The binder covers a surface of 5-formyltetrahydrofolate cyclo-ligase built mostly from strands and loops. An adjacent tyrosine and phenylalanine form an aromatic patch, a proline-containing loop presents acidic side chains next to a lysine, and glycine-containing loops and a few helical residues complete the site. All structures and binding outcomes described here come from computation, and none has been measured.

Target sequence: MEKKEELRNQTINLLKNLANEKVEIETRLHNQLFQSTYWKQAKTIGITISNGIEWDTKLIIEQGWADEKIMVVPKCIPEEKKLEFYQLHNFSELETVYFNLLEPKPVESNKVHPNRIDLVIVPGVVFHSKGYRIGFGGGYYDRFLAYYNGISLSILHTKQLIEMMPIESHDIAVDHLLTEQGFIK

Starting sequence of the 88-residue minibinder: MSFWEKLAQGDKSGDPDDVIAEAIELLKLGENATEDQTKFLFNVYAGVIHTGEGDQSDPLVKRFIKEALKYIDSYIEWRKRRERRRRQ

In the starting design, binder helix 3 supplies much of the interface, touching target Tyr98 and Phe99 as well as Cys76, Pro78 and Tyr140. Helix 2 also meets the aromatic pair, and helix 4 lies against the target stretch from Pro78 to Lys81. Each trial makes one edit to the incumbent, the best design so far, and is judged against it.

Trial 1, G54L in the loop after helix 3, is predicted to be strongly beneficial. Binder Gly54 has no persistent contact with the target, whereas leucine rests against target Phe99, and covering more of that hydrophobic ring plausibly accounts for the gain. Elsewhere, binder Glu53 gains contact with target Asn51 and Asn100, binder Thr51 leaves Asn51, and binder Lys12 loses its hydrogen bond to the backbone of target Thr96. The edit is carried forward.

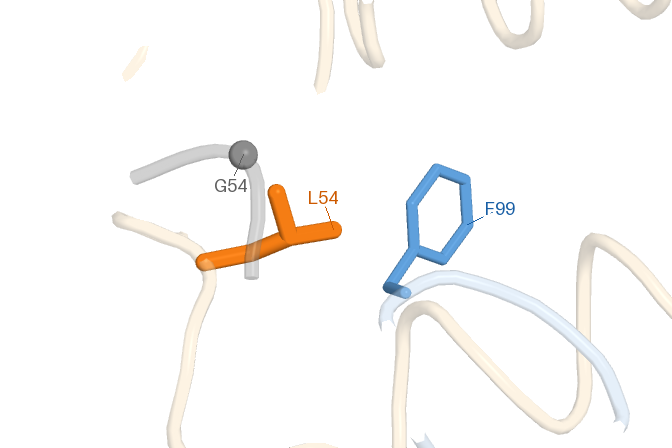
The G54L edit beside target Phe99, with the old side chain in gray, the new one in orange and the target in blue. The close-ups each come from a single predicted structure, whose polar contacts are dashed; the text follows the consensus of the predictions, so the two can differ.

In trial 2, A8Y in helix 1 makes the design less likely to bind, by the model. Binder Ala8 sits against target Asn100, but tyrosine finds no stable partner. A methyl group may fit where a phenolic ring cannot settle, so the larger residue yields less contact. Ala8 stays.

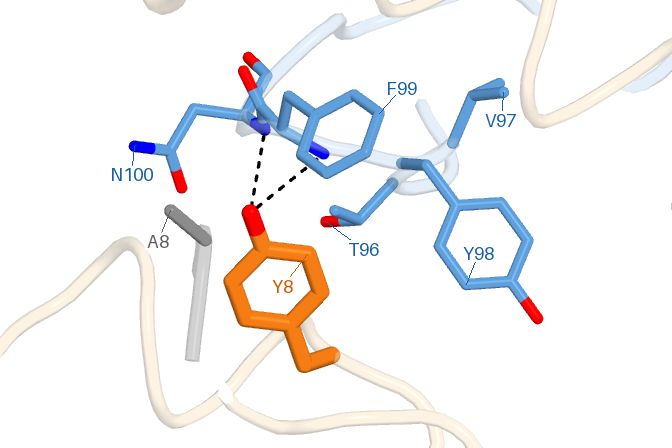
The A8Y edit with target Thr96 through Asn100, the old binder superimposed on the new pose.

Trial 3 introduces E53G in the loop after helix 3 and is predicted to be deleterious. Binder Glu53 touches target Asn51, Gly52 and Asn100 and hydrogen-bonds to Asn100, while glycine maintains none of these interactions. The lost contacts need not be the cause, because glycine also frees the backbone and may make this loop harder to hold in its bound shape. The edit is dropped.

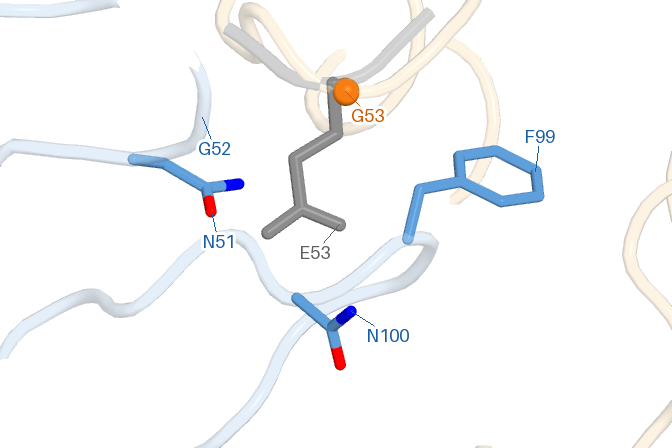
The E53G edit with target Asn51, Gly52, Phe99 and Asn100.

F42M, the helix 3 edit of trial 4, is predicted to be strongly deleterious. Methionine meets target Pro78 and Glu79 just as binder Phe42 does, although the neighboring binder Asn43 loses contact with target Val97. So similar a set of partners does not explain the size of the penalty. One possibility is that a flat, rigid aromatic face complements the proline ring much better than a flexible thioether chain. Phe42 is retained.

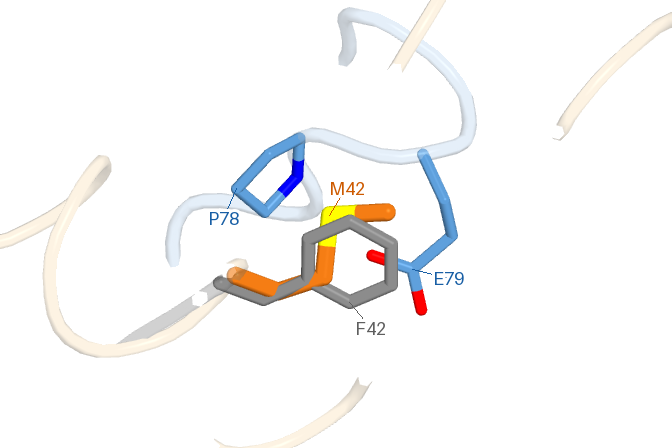
The F42M edit with target Pro78 and Glu79.

Trial 5 makes the loop edit E53D, which is predicted to be neutral. The shorter acid keeps the hydrogen bond to target Asn100 and the contact with target Gly52, but no longer reaches Asn51. Binder Lys12 also regains its hydrogen bond to the target Thr96 backbone. The full reach of glutamate appears unnecessary, and the incumbent stands.

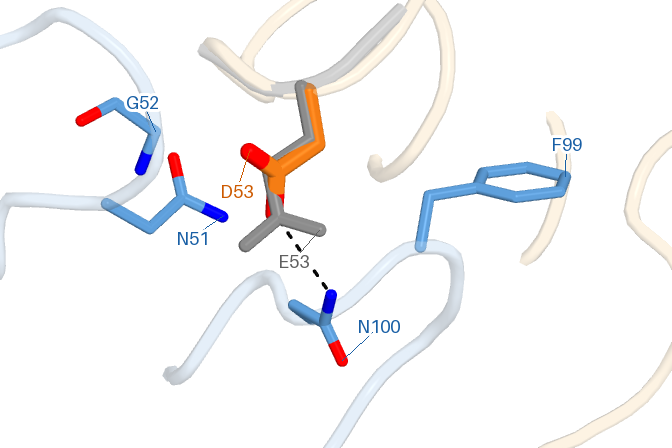
The E53D edit with target Asn51, Gly52, Phe99 and Asn100.

With E53A in trial 6, the design is about as likely to bind as the incumbent, by the model. Alanine gives up the glutamate's contacts, including the hydrogen bond to target Asn100, and touches target Phe99 instead, while binder Thr51 returns to target Asn51. Neither the charge nor the hydrogen bond therefore seems essential. The contrast with glycine suggests that even a methyl side chain is enough to restrain the loop. Glu53 remains.

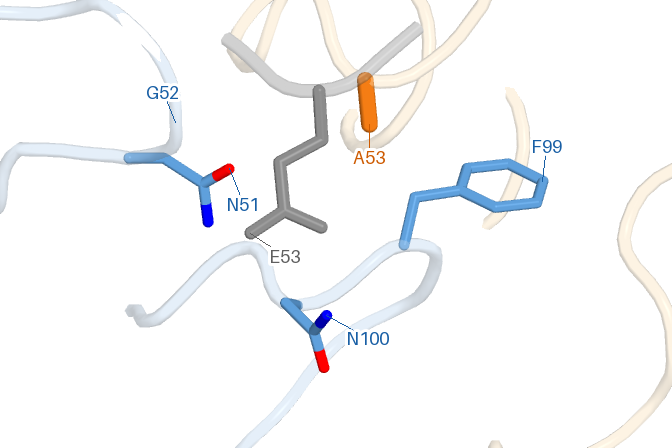
The E53A edit with target Asn51, Gly52, Phe99 and Asn100.

Trial 7, D73Y in helix 4, is predicted to be strongly deleterious. Binder Asp73 forms a salt bridge with target Lys81. The tyrosine variant cannot be placed reliably on the target, so its contacts are unknown. Removal of the carboxylate that pairs with the lysine is a reasonable explanation, and the edit is rejected.

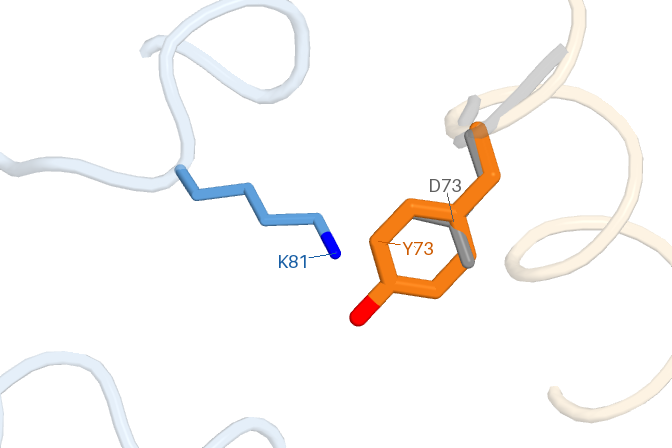
The D73Y edit with target Lys81, the variant superimposed on the earlier design's pose.

In trial 8, the helix 2 edit V19A is predicted to be neutral. Binder Val19 touches target Tyr98 and Phe99, and alanine reaches only Tyr98. The loss may be tolerated because binder Pro16, Ile20, Val44, Val48 and Leu54 also surround Phe99. The incumbent keeps its valine.

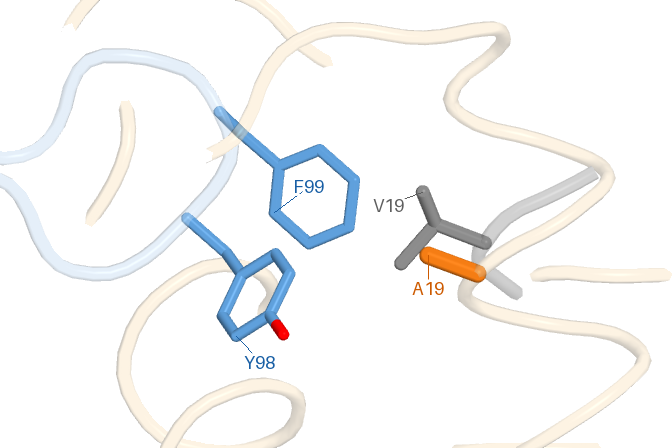
The V19A edit with target Tyr98 and Phe99.

Trial 9 places V44W in helix 3 and leaves the design far less likely to bind, by the model. Binder Val44 lies against both target Tyr98 and Phe99, whereas no dependable arrangement of the complex emerges with tryptophan. The indole is probably too large for a space already enclosed by the target's rings and neighboring binder side chains. Val44 is kept.

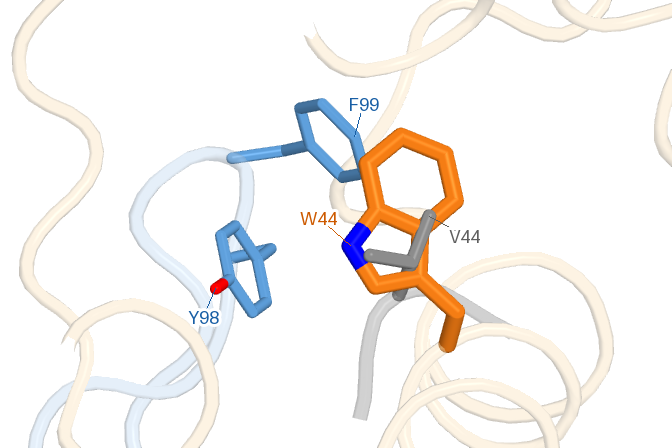
The V44W edit with target Tyr98 and Phe99, the variant superimposed on the earlier design's pose.

D73M, made in helix 4 in trial 10, is predicted to be strongly deleterious. Methionine cannot reproduce the salt bridge from binder Asp73 to target Lys81, and the binder's placement is again uncertain. Since a flexible, uncharged chain shares the fate of an aromatic one, the missing negative charge is a likelier cause than the shape of either replacement. Asp73 stays.

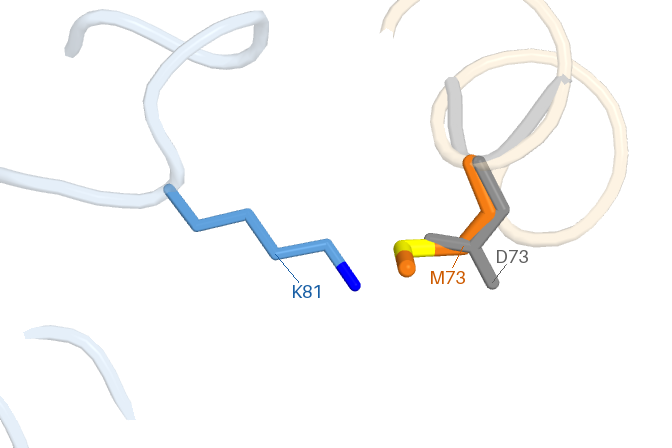
The D73M edit with target Lys81, the variant superimposed on the earlier design's pose.

Trial 11, L7N in helix 1, is predicted to be beneficial. Binder Leu7 contacts target Leu94 and Leu102 and hydrogen-bonds through its backbone to target Thr96. Asparagine instead lies against target Tyr98 and forms a hydrogen bond with it. Binder Val19 loses contact with target Phe99, as does binder Asn43 with target Val97. Tyrosine offers polar groups as well as a ring, and a directed interaction with it may outweigh the hydrophobic contacts given up. Asn7 joins Leu54 in the incumbent.

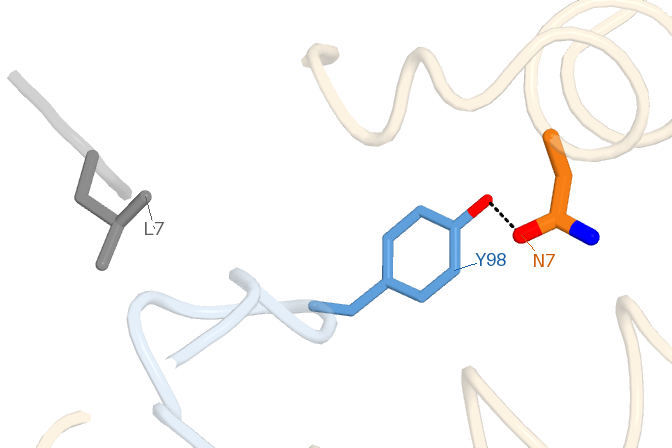
The L7N edit with target Tyr98, the old binder superimposed on the new pose.

In trial 12, V44I in helix 3 is predicted to be neutral. Isoleucine touches target Tyr98 and Phe99 as valine does. Taken with the tryptophan result, this suggests room for an extra methylene on a β-branched side chain, though not for a bulky ring system. The edit is not adopted.

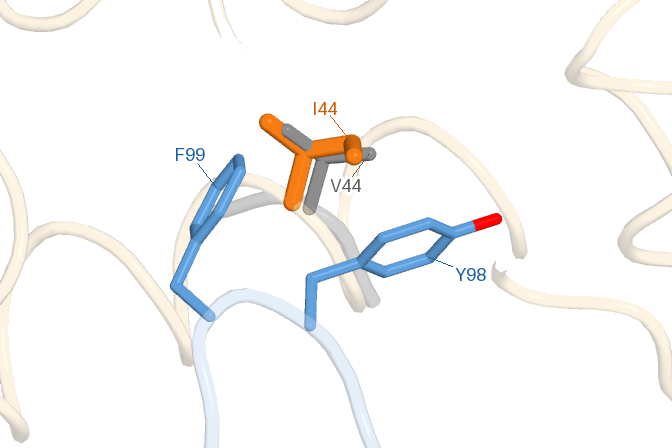
The V44I edit with target Tyr98 and Phe99.

Trial 13 makes K12L in the loop after helix 1, and by the model the design is far less likely to bind. Binder Lys12 lies along target Val97 and Tyr98, while leucine shifts to Tyr98 and Phe99. Binder Asn7 also stops packing against Tyr98, and binder Ser57 loses target Glu5. Lysine's slender chain can cover nonpolar surface while leaving its charged tip in water, and a branched replacement may disturb the fit around Tyr98. Lys12 is retained.

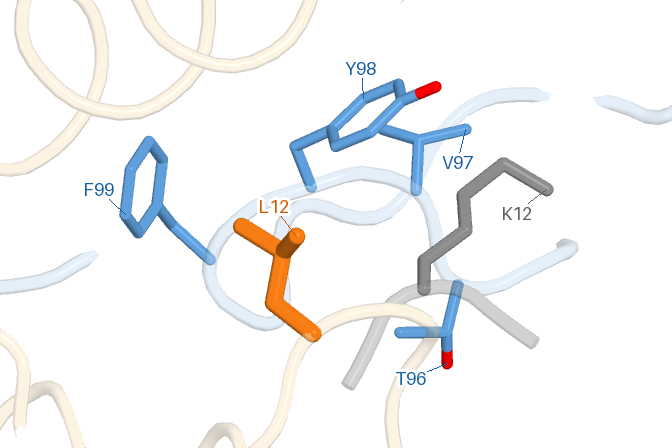
The K12L edit with target Thr96, Val97, Tyr98 and Phe99.

The helix 3 edit N43D, in trial 14, is predicted to be neutral. Asparagine and aspartate are nearly the same shape, and both rest against target Tyr98. This contact seems to depend little on whether the side chain ends in an amide or a carboxylate. The incumbent is unchanged.

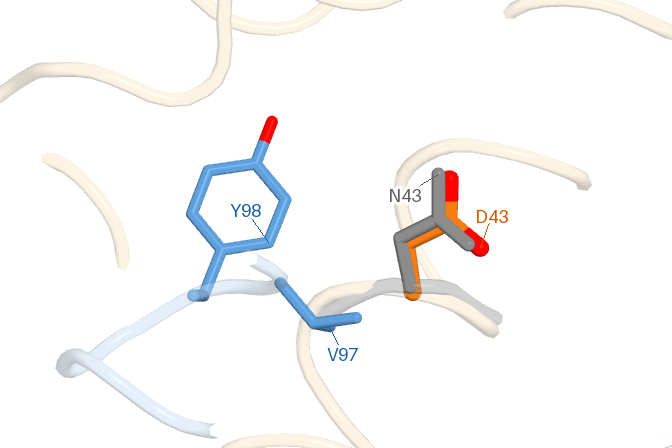
The N43D edit with target Val97 and Tyr98.

After K62T in helix 4, the design of trial 15 is about as likely to bind as the incumbent, by the model. Binder Lys62 lies against target Glu5 and forms a salt bridge with it, whereas threonine only grazes that residue. This ion pair appears to contribute little, perhaps because water competes effectively for both charges. Lys62 remains.

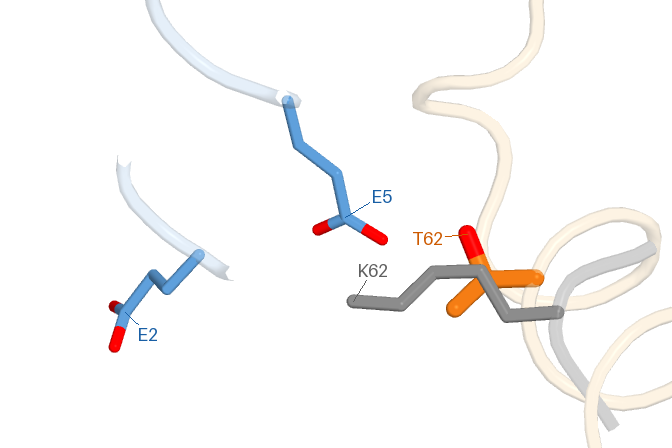
The K62T edit with target Glu2 and Glu5.

Trial 16, G52I in the loop after helix 3, is predicted to be neutral. Binder Gly52 hydrogen-bonds through its backbone to target Asn51. Isoleucine exchanges that bond for contacts with target Ile12, Ile53, Glu54 and Phe136, and binder Arg79 loses its salt bridge to target Glu80. The new packing may be offset by these losses or by strain in the loop. The edit is set aside.

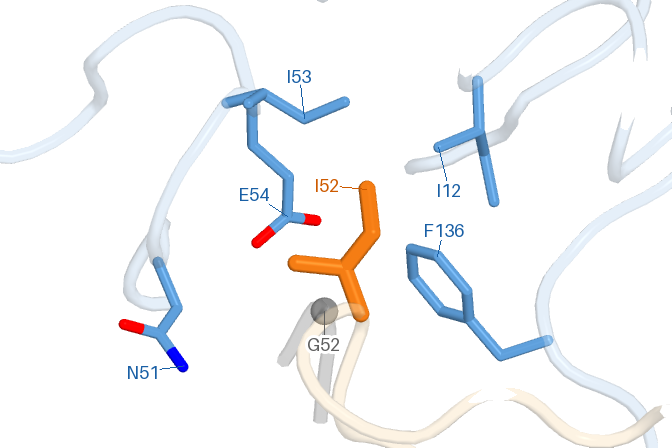
The G52I edit with target Ile12, Asn51, Ile53, Glu54 and Phe136.

In trial 17, the loop edit E53Q is predicted to be neutral. In the incumbent, binder Glu53 touches target Asn51 and Asn100 and hydrogen-bonds to the latter; glutamine hydrogen-bonds to both and lies against Asn51. The backbone hydrogen bond to Asn51 passes from binder Gly52 to binder Thr51, and binder Val19 regains target Phe99. These polar arrangements seem interchangeable, again suggesting that position 53 needs no charge. Glu53 is kept.

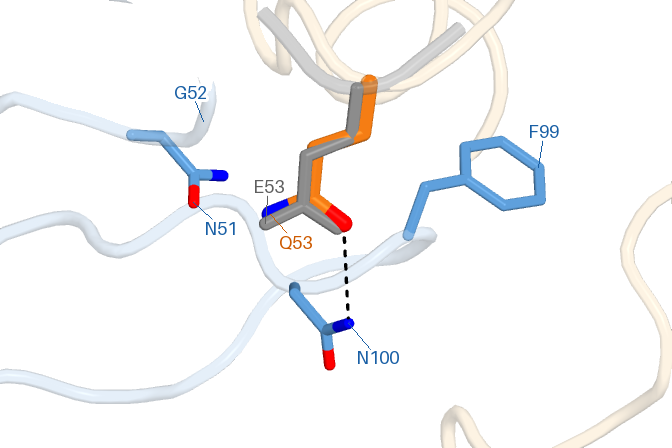
The E53Q edit with target Asn51, Gly52, Phe99 and Asn100.

Trial 18 introduces R79K in helix 4 and is predicted to be neutral. Binder Arg79 hydrogen-bonds to the backbone of target Glu79 and pairs with target Glu80, while lysine holds no lasting contact despite its like charge. The arginine's interactions may only just repay the cost of immobilizing a long side chain. The incumbent stands.

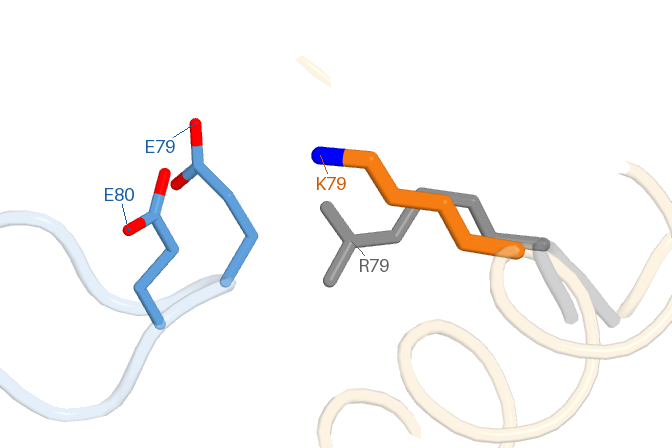
The R79K edit with target Glu79 and Glu80.

The best design overall carries G54L and L7N. By the model it is far more likely to bind than the starting design, and its interface is predicted with confidence.

Final sequence: MSFWEKNAQGDKSGDPDDVIAEAIELLKLGENATEDQTKFLFNVYAGVIHTGELDQSDPLVKRFIKEALKYIDSYIEWRKRRERRRRQ

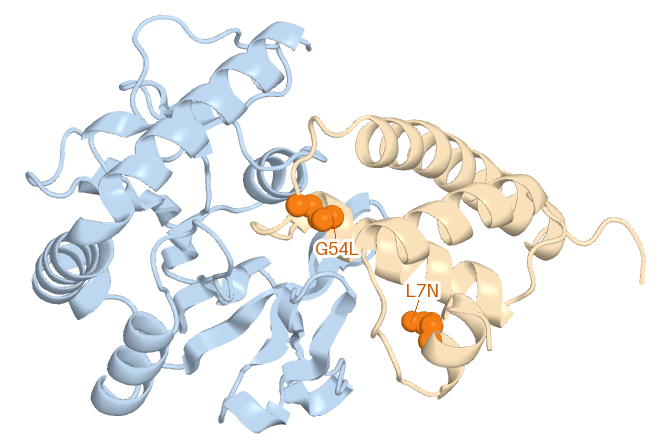
The whole final complex, with the target in pale blue, the binder in pale orange and the side chains that differ from the start as orange spheres.

The predictions favor a binder that fits closely around target Tyr98 and Phe99. On the binder, this means leucine at position 54 to cover Phe99, asparagine at 7 to hydrogen-bond with Tyr98, lysine at 12 alongside target Val97 and Tyr98, and a compact valine or isoleucine at 44 against both rings. Along the target stretch from Pro78 to Lys81, they favor an aromatic binder Phe42 against the proline and a negatively charged binder Asp73 opposite the lysine. Binder position 8 does better with a small side chain, and position 53 accepts glutamate, aspartate, glutamine or alanine.

The replacements tried at binder positions 19, 43, 52, 62 and 79 leave predicted binding about the same, so neither an added contact nor an existing salt bridge is necessarily valuable. The changes to avoid in the binder, by these predictions, are large aromatic residues at 8 or 44, glycine at 53, methionine in place of Phe42, leucine in place of Lys12, and uncharged replacements for Asp73.